# Side-chain requirements for a minibinder against Gloeobacter Gll1752

The target is the Gll1752 protein from Gloeobacter, or possibly one domain of it. The site centres on a strand with a largely hydrophobic stretch, bordered by helices and loops that carry charged residues.

Target sequence: MDLLILRHGIAEERGTRDNDDERMLTDEGRKKTRRIARRLAELDVKLQIVLTSPLVRAHQTAEILIDEGVAPRLERFAPLAPGGALSDLRVWLEANPELQAVGLVGHQPDLGSWAETLLWGSFRQGFDIKKAGVVRIDLLHPQDQGRLVWFLPPRVLL

Starting binder, 85 residues: MSDDYELSLLNLLFSKSEQPPDRVEIEEDGEFAIKQTPNGDYLIAKRKGGRSTVIVIEPEQIPKLKDIAIESFGEEEVEALKKLR

In silico complex, binder last:
């Protein structure tokens, strides 16, 4: 199965809003995220669904992926919020075996931790995923270790 | 999701370059390429058995390169990457 992991785009600075969960993508963040999504479509990325953190900036990033034709639909997935567990993703994938091309939109450092755990079973703090940066993993079965396909910073996709 | 988009990605990364990628072949049944992109990033690509991996590392991420490369490529590829300094 194909897992496309994307960190949310450039958002408002901390302290801009009373509730940090409500921080939105900036105008620059939306523009760059849209260019990256269009590039992913040009590179023939086709997802069946995007799972997104419920936080506003992540959800807005997922909406841009839908708008640019990378995937036909999105779904909020609470485990992608900060502090969520990879085991919940593995359970979800097992429950949805027809979904073989899945996008994930979330946050650092959690996405780096999930990716490293999928790839080599331990957290080594090696993956510094920039905002709108992409990691792509080929995963034979939801409980297996995956294979790294892509590690791409945003500027190579602009 | 195999080699087709790898070629498109390489074309994107080097469309403005006058210099072709340098390649270091480490395994007889695989292809291994290390190159600096026009923006000064490091591209590391490996293809084996119809499966490919592409990593682009920004210069500020170089200290983490060995961790990613070891898990993705192997010790011989890591030794080749150390020569990029």
């Amino acid at each position: 199965m194909d897992l496309l992991i994307l960190r949310h785009g450039i958002a408002e600075e901390r302290g801009t809003r009373d509730n940090d969960d409500e921080r939105m993508l900036t105008d620059e963040g939306r523009k760059k995220t849209r260019r990256i999504a269009r590039r992913l479509a040009e590179l023939d990325v086709k997802l069946q669904i995007v799972l997104t953190s419920p936080l506003v900036r992540a959800h807005q990033t997922a909406e841009i992926l839908i708008d640019e034709g990378v995937a036909p639909r999105l779904e909020r997935f609470a485990p992608l919020a900060p502090g969520g567990a990879l085991s919940d993703l593995r359970v979800w994938l097992e429950a949805n075996p027809e979904l073989q091309a899945v996008g994930l939109v979330g946050h650092q450092p959690d996405l780096g931790s999930w990716a490293e755990t999928l790839l080599w079973g331990s957290f080594r703090q090696g993956f510094d995923i920039k905002k709108a940066g992409v990691v792509r993993i080929d995963l034979l079965h939801p409980q297996d270790q995956g294979r790294l396909v892509w590690f791409l910073p945003p500027r190579v996709l602009l | 999701m195999s080699d087709d988009y790898e070629l498109s990605l390489l074309n994107l990364l080097f469309s403005k370059s006058e210099q072709p990628p340098d390649r270091v072949e480490i395994e007889e049944d695989g292809e291994f390429a290390i190159k600096q992109t026009p923006n000064g990033d490091y591209l590391i690509a490996k293809r084996k058995g119809g499966r490919s991996t592409v990593i682009v590392i920004e210069p500020e991420q170089i200290p983490k390169l060995k961790d990613i490369a070891i898990e993705s490529f192997g010790e011989e590829e890591v030794e080749a990457l150390k020569k990029l300094r």

Binder strand 3 pairs with target residues R147 to F151, with binder helices 1 and 2 on either side. All structures, and every gain, loss or neutral effect described here, are computed rather than measured. Each step swaps binder residues in the parent, the best design so far.

## 1. S17N/V78A

S17N/V78A is predicted to be beneficial and becomes the parent. Neither loop position 17 nor position 78 in helix 3 holds a steady target contact, before or after. Binder L65 gains packing against target F127 while binder E71 leaves W120, but these shifts do not clearly explain the gain.

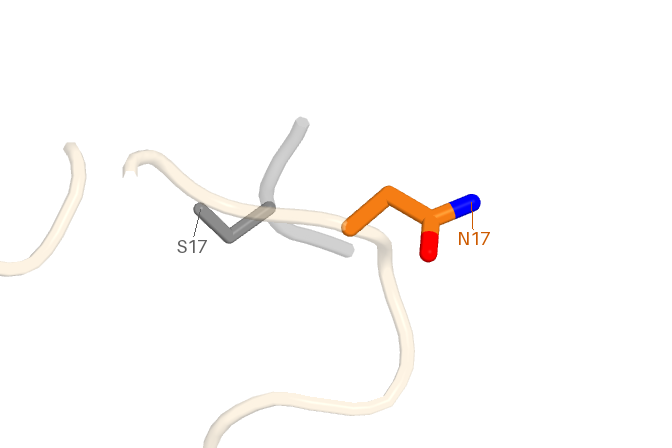
S17N, with no target residue near enough to draw; close-ups show the old side chain in gray, the new in orange and target residues in blue. These views use one predicted model apiece and draw its polar contacts as dashes; the text counts only contacts that most of the models share.

## 2. L12F/I55V

The calculation finds L12F/I55V neutral, and the parent stays. In helix 1, phenylalanine keeps the contact with target R39 and also reaches L43. On strand 3, the shorter valine retains target F151 but loses L148. Both swaps may be tolerated, or their effects may cancel.

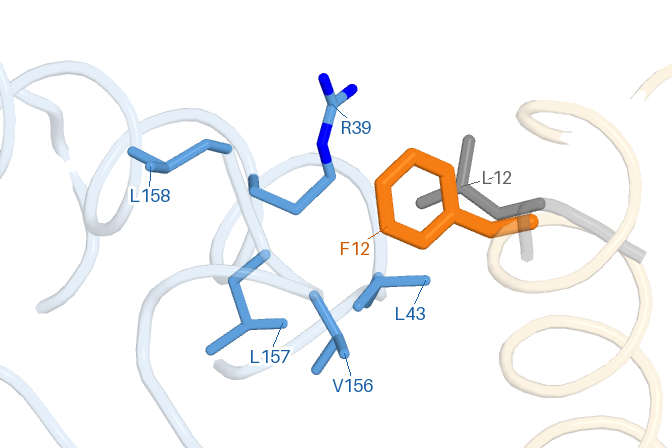
L12F with target R39, L43 and V156.

## 3. L9W/E60A

L9W/E60A is expected to reduce affinity sharply. L9, in helix 1, lies against target L43, W150 and L152, whereas tryptophan only grazes L43, suggesting that the ring is too bulky for this patch. Alanine also removes the salt bridge from helix 2 to target K130, so the cost may be shared.

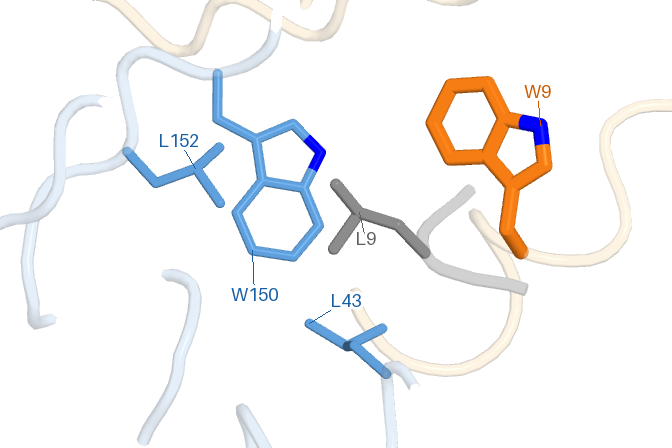
L9W with target L43, W150 and L152.

## 4. M1L/P59M

M1L/P59M is inferior by the score. The binder's first residue moves from target R136 to V149, while position 59 stays at the margin of R155. Binder Q61 and L65 lose their contacts with target D128 and F127, perhaps because replacing the rigid proline unsettles helix 2.

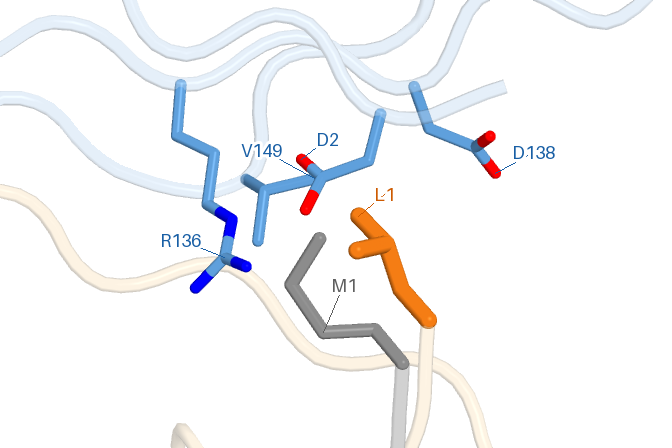
M1L with target R136 and V149.

## 5. E6Q/R51N

No change in affinity is expected from E6Q/R51N, which is not adopted. Position 6 in helix 1 has no steady contact in either form. On strand 3, asparagine replaces a positive charge beside target R147 with a hydrogen bond to it, an apparently better match that brings the pair no net gain.

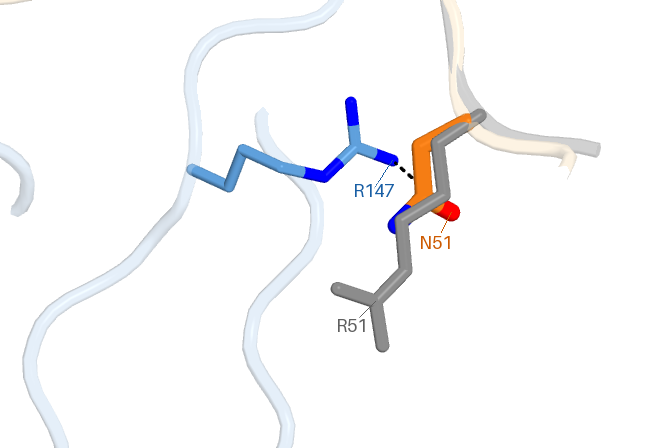
R51N with target R147.

## 6. I55G/L65F

The calculation disfavors I55G/L65F. Glycine gives up the isoleucine's packing against target L148 and nearly all of it against F151. In helix 2, phenylalanine keeps target F127 but also loses F151. That exposed ring probably needs hydrophobic cover, and glycine may additionally loosen the strand.

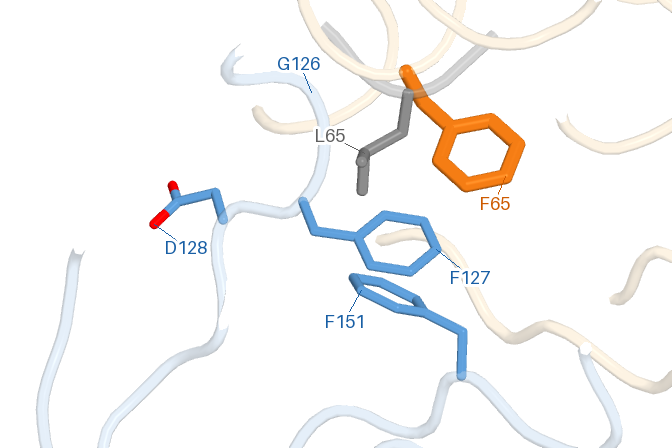
L65F with target F127 and F151.

## 7. M1F/L65I

M1F/L65I is expected to be a weaker binder. F1 loses the methionine's contact with target R136, and I65 holds neither F127 nor F151. Both replacements of L65 thus lose F151, suggesting that leucine's shape fits best, although neither is tested alone.

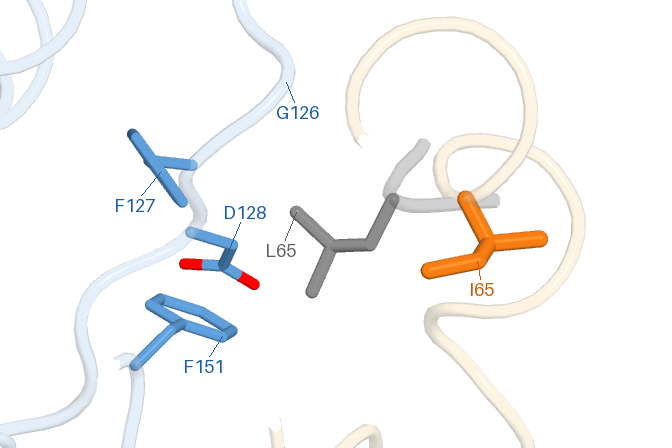
L65I with target F127 and F151.

## 8. M1F/E58D

M1F/E58D is predicted to be strongly deleterious, and no reliable complex emerges. In the parent, loop residue E58 rests on target P153 and forms salt bridges with K130 and R155. Aspartate keeps the charge but may be too short to reach both. Since M1F does less harm in step 7, suspicion falls on E58D.

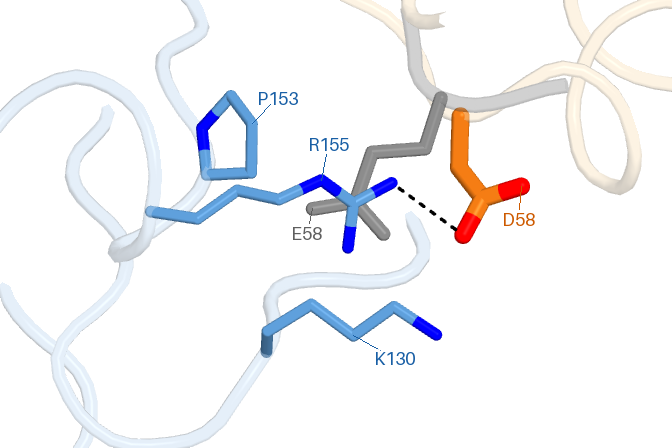
E58D with target K130, P153 and R155.

## 9. V56T/P59F

V56T/P59F is far inferior by the score, and its placement on the target is uncertain. V56, on strand 3, shares backbone hydrogen bonding with target F151 and nestles against L152, P153 and V156. Threonine would put a hydroxyl in that nonpolar setting, while phenylalanine removes the proline of helix 2. Either could contribute.

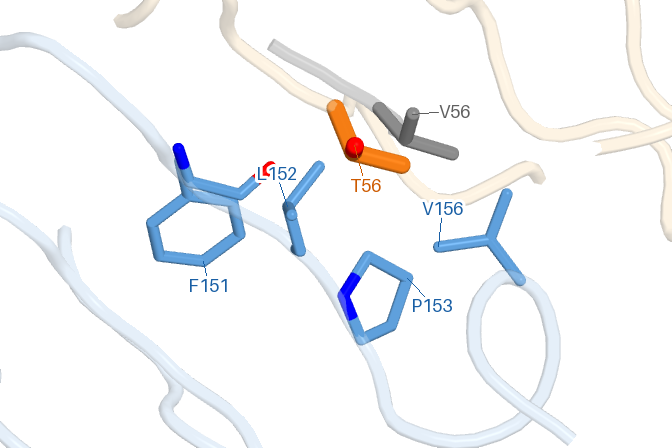
V56T, with the variant overlaid on the parent's pose, beside target L152, P153 and V156.

## 10. R51M/S72G

R51M/S72G is predicted to be deleterious. Methionine removes the like charge near target R147 and lies against it and D138. Because R51N also removes that charge in a neutral step, the glycine, a poor helix former, is a plausible cause. Consistent with a shift in helix 2, binder Q61 loses target D128, L65 loses F151, and F73 meets F127 and L148.

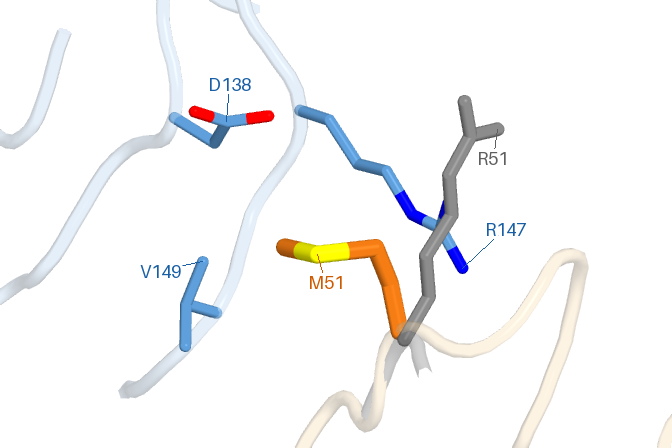
R51M with target D138 and R147.

## 11. E6D/L13N

E6D/L13N, both in helix 1, is predicted to be neutral and is set aside. Position 6 remains without steady contacts, and asparagine loses the leucine's packing against target V156. Binder Y5 also leaves target R136, and L9 leaves L152, so these contacts appear dispensable.

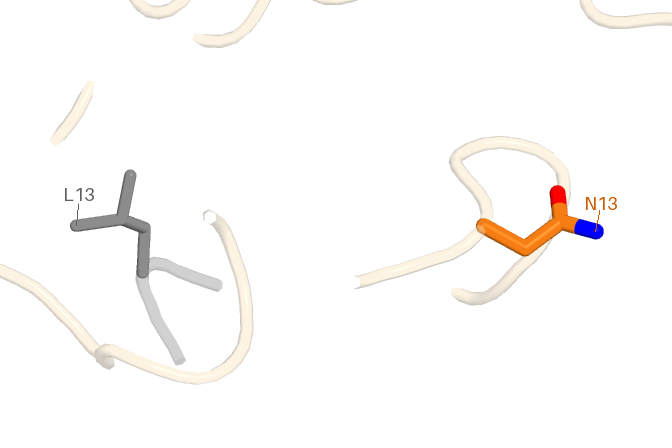
L13N, with the old binder overlaid on the new pose and no target residue close enough to show.

## 12. V56T/E60Q

A reduction in affinity is expected for V56T/E60Q. Threonine preserves the backbone pairing with target F151 and the contact with P153, but loses L152 and V156. Glutamine forfeits the salt bridge to K130. Both designs carrying V56T decline, which suggests that this position needs a fully nonpolar side chain.

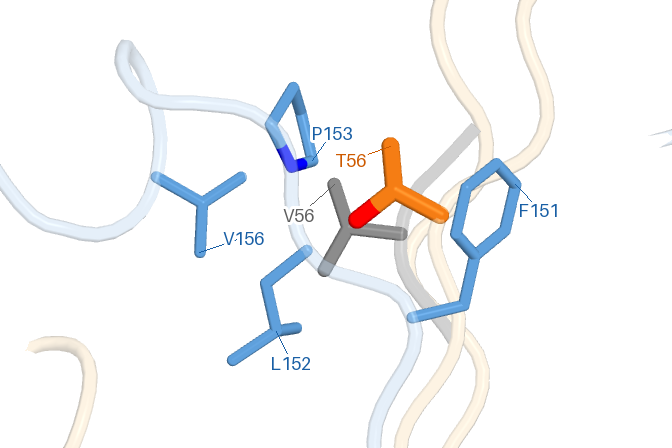
V56T with target F151, L152, P153 and V156.

## 13. Q61H/E71K

Q61H/E71K, both in helix 2, is strongly disfavored by the calculation. Histidine loses the glutamine's hydrogen bond to the backbone of target D128. Lysine reaches target W120 but turns a salt bridge with R124 into an encounter between like charges. Repulsion and the missing hydrogen bond probably both count.

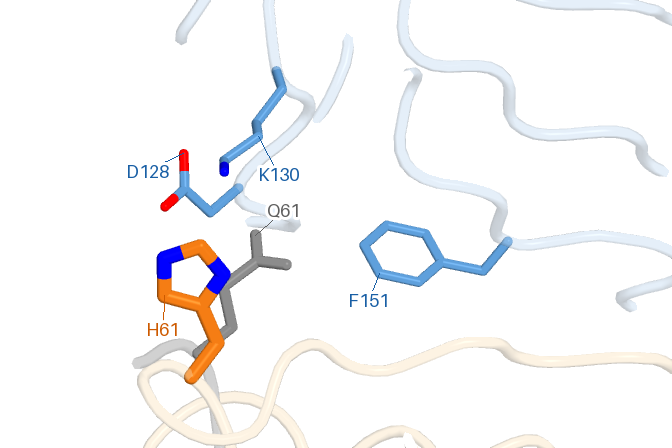
Q61H with target D128 and K130.

## 14. Y5V/D67Y

Y5V/D67Y is expected to enhance affinity greatly and becomes the parent. In helix 1, valine keeps target W150 but gives up L43, D44 and R136. In helix 2, D67 has no steady contact, whereas tyrosine lies against target W120 and G126 and hydrogen-bonds to E116 and the F127 backbone. A ring bearing a hydroxyl suits this mixed surface and probably supplies the gain, though the swaps are not separated. Binder I68 also gains target F151, while the E60 salt bridge and the L65 contact with F127 prove expendable.

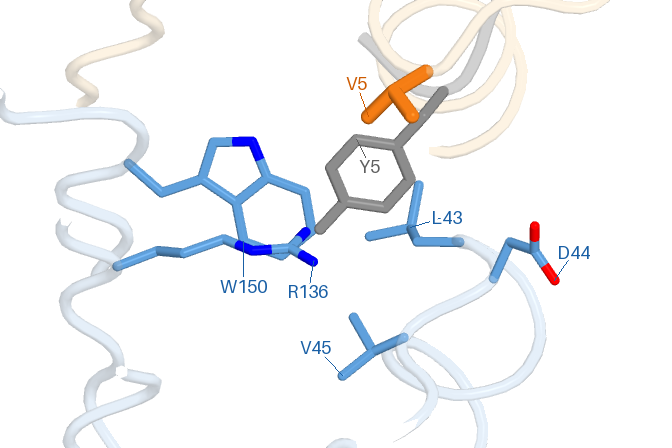
Y5V with target L43, D44, R136 and W150.

## 15. V54I/E58P

Against this parent, V54I/E58P is inferior by the score. Isoleucine maintains the strand's backbone pairing with target V149 and F151. Proline keeps P153 but loses the salt bridges to K130 and R155, the likelier cause, even though binder E60 regains K130. Binder Y67 also loses its hydrogen bond to target E116.

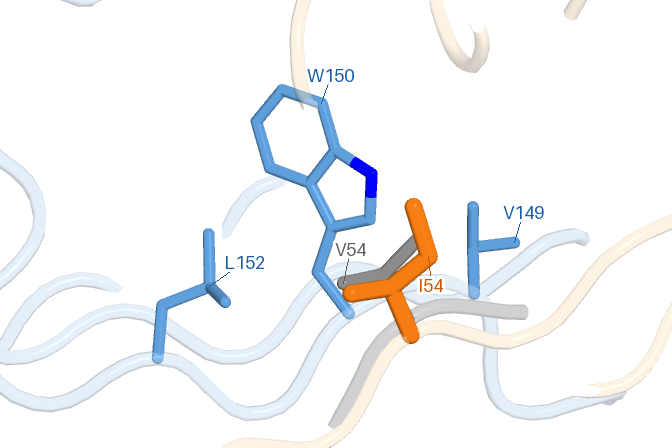
V54I with target V149, W150 and L152.

## What the target asks of a binder

The best design carries Y5V/S17N/D67Y/V78A, from steps 1 and 14. It is far superior to the start by the score, and its interface is modelled with confidence.

Final binder: MSDDVELSLLNLLFSKNEQPPDRVEIEEDGEFAIKQTPNGDYLIAKRKGGRSTVIVIEPEQIPKLKYIAIESFGEEEAEALKKLR

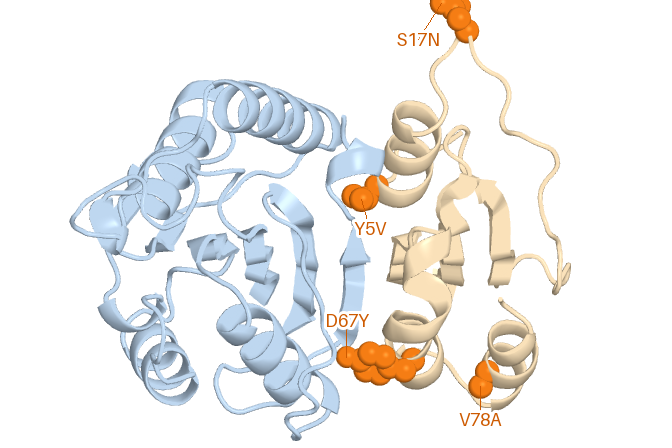
The final complex, with the target pale blue, the binder pale orange and side chains that differ from the start as orange spheres.

The predictions favor a binder strand, S52 to V56, paired along target R147 to F151 and flanked by well-fitted hydrophobic side chains. Binder I55, L65 and I68 cover target F151, V56 meets L152, P153 and V156, and L9 meets L43 and W150. At the edges, they favor glutamate at binder position 58 for target K130 and R155, glutamine at 61 for D128, and tyrosine at 67 for E116, W120 and the F127 backbone. Binder positions 6, 12, 13 and 51 appear more tolerant, and valine suffices at 5.

With the caution that every swap is tested in a pair, the predictions argue against a bulky ring at binder position 9, a polar group at 56, a shortened or missing acid at 58, replacement of P59 or L65, glycine at 55 or 72, and a positive charge at 71, next to target R124.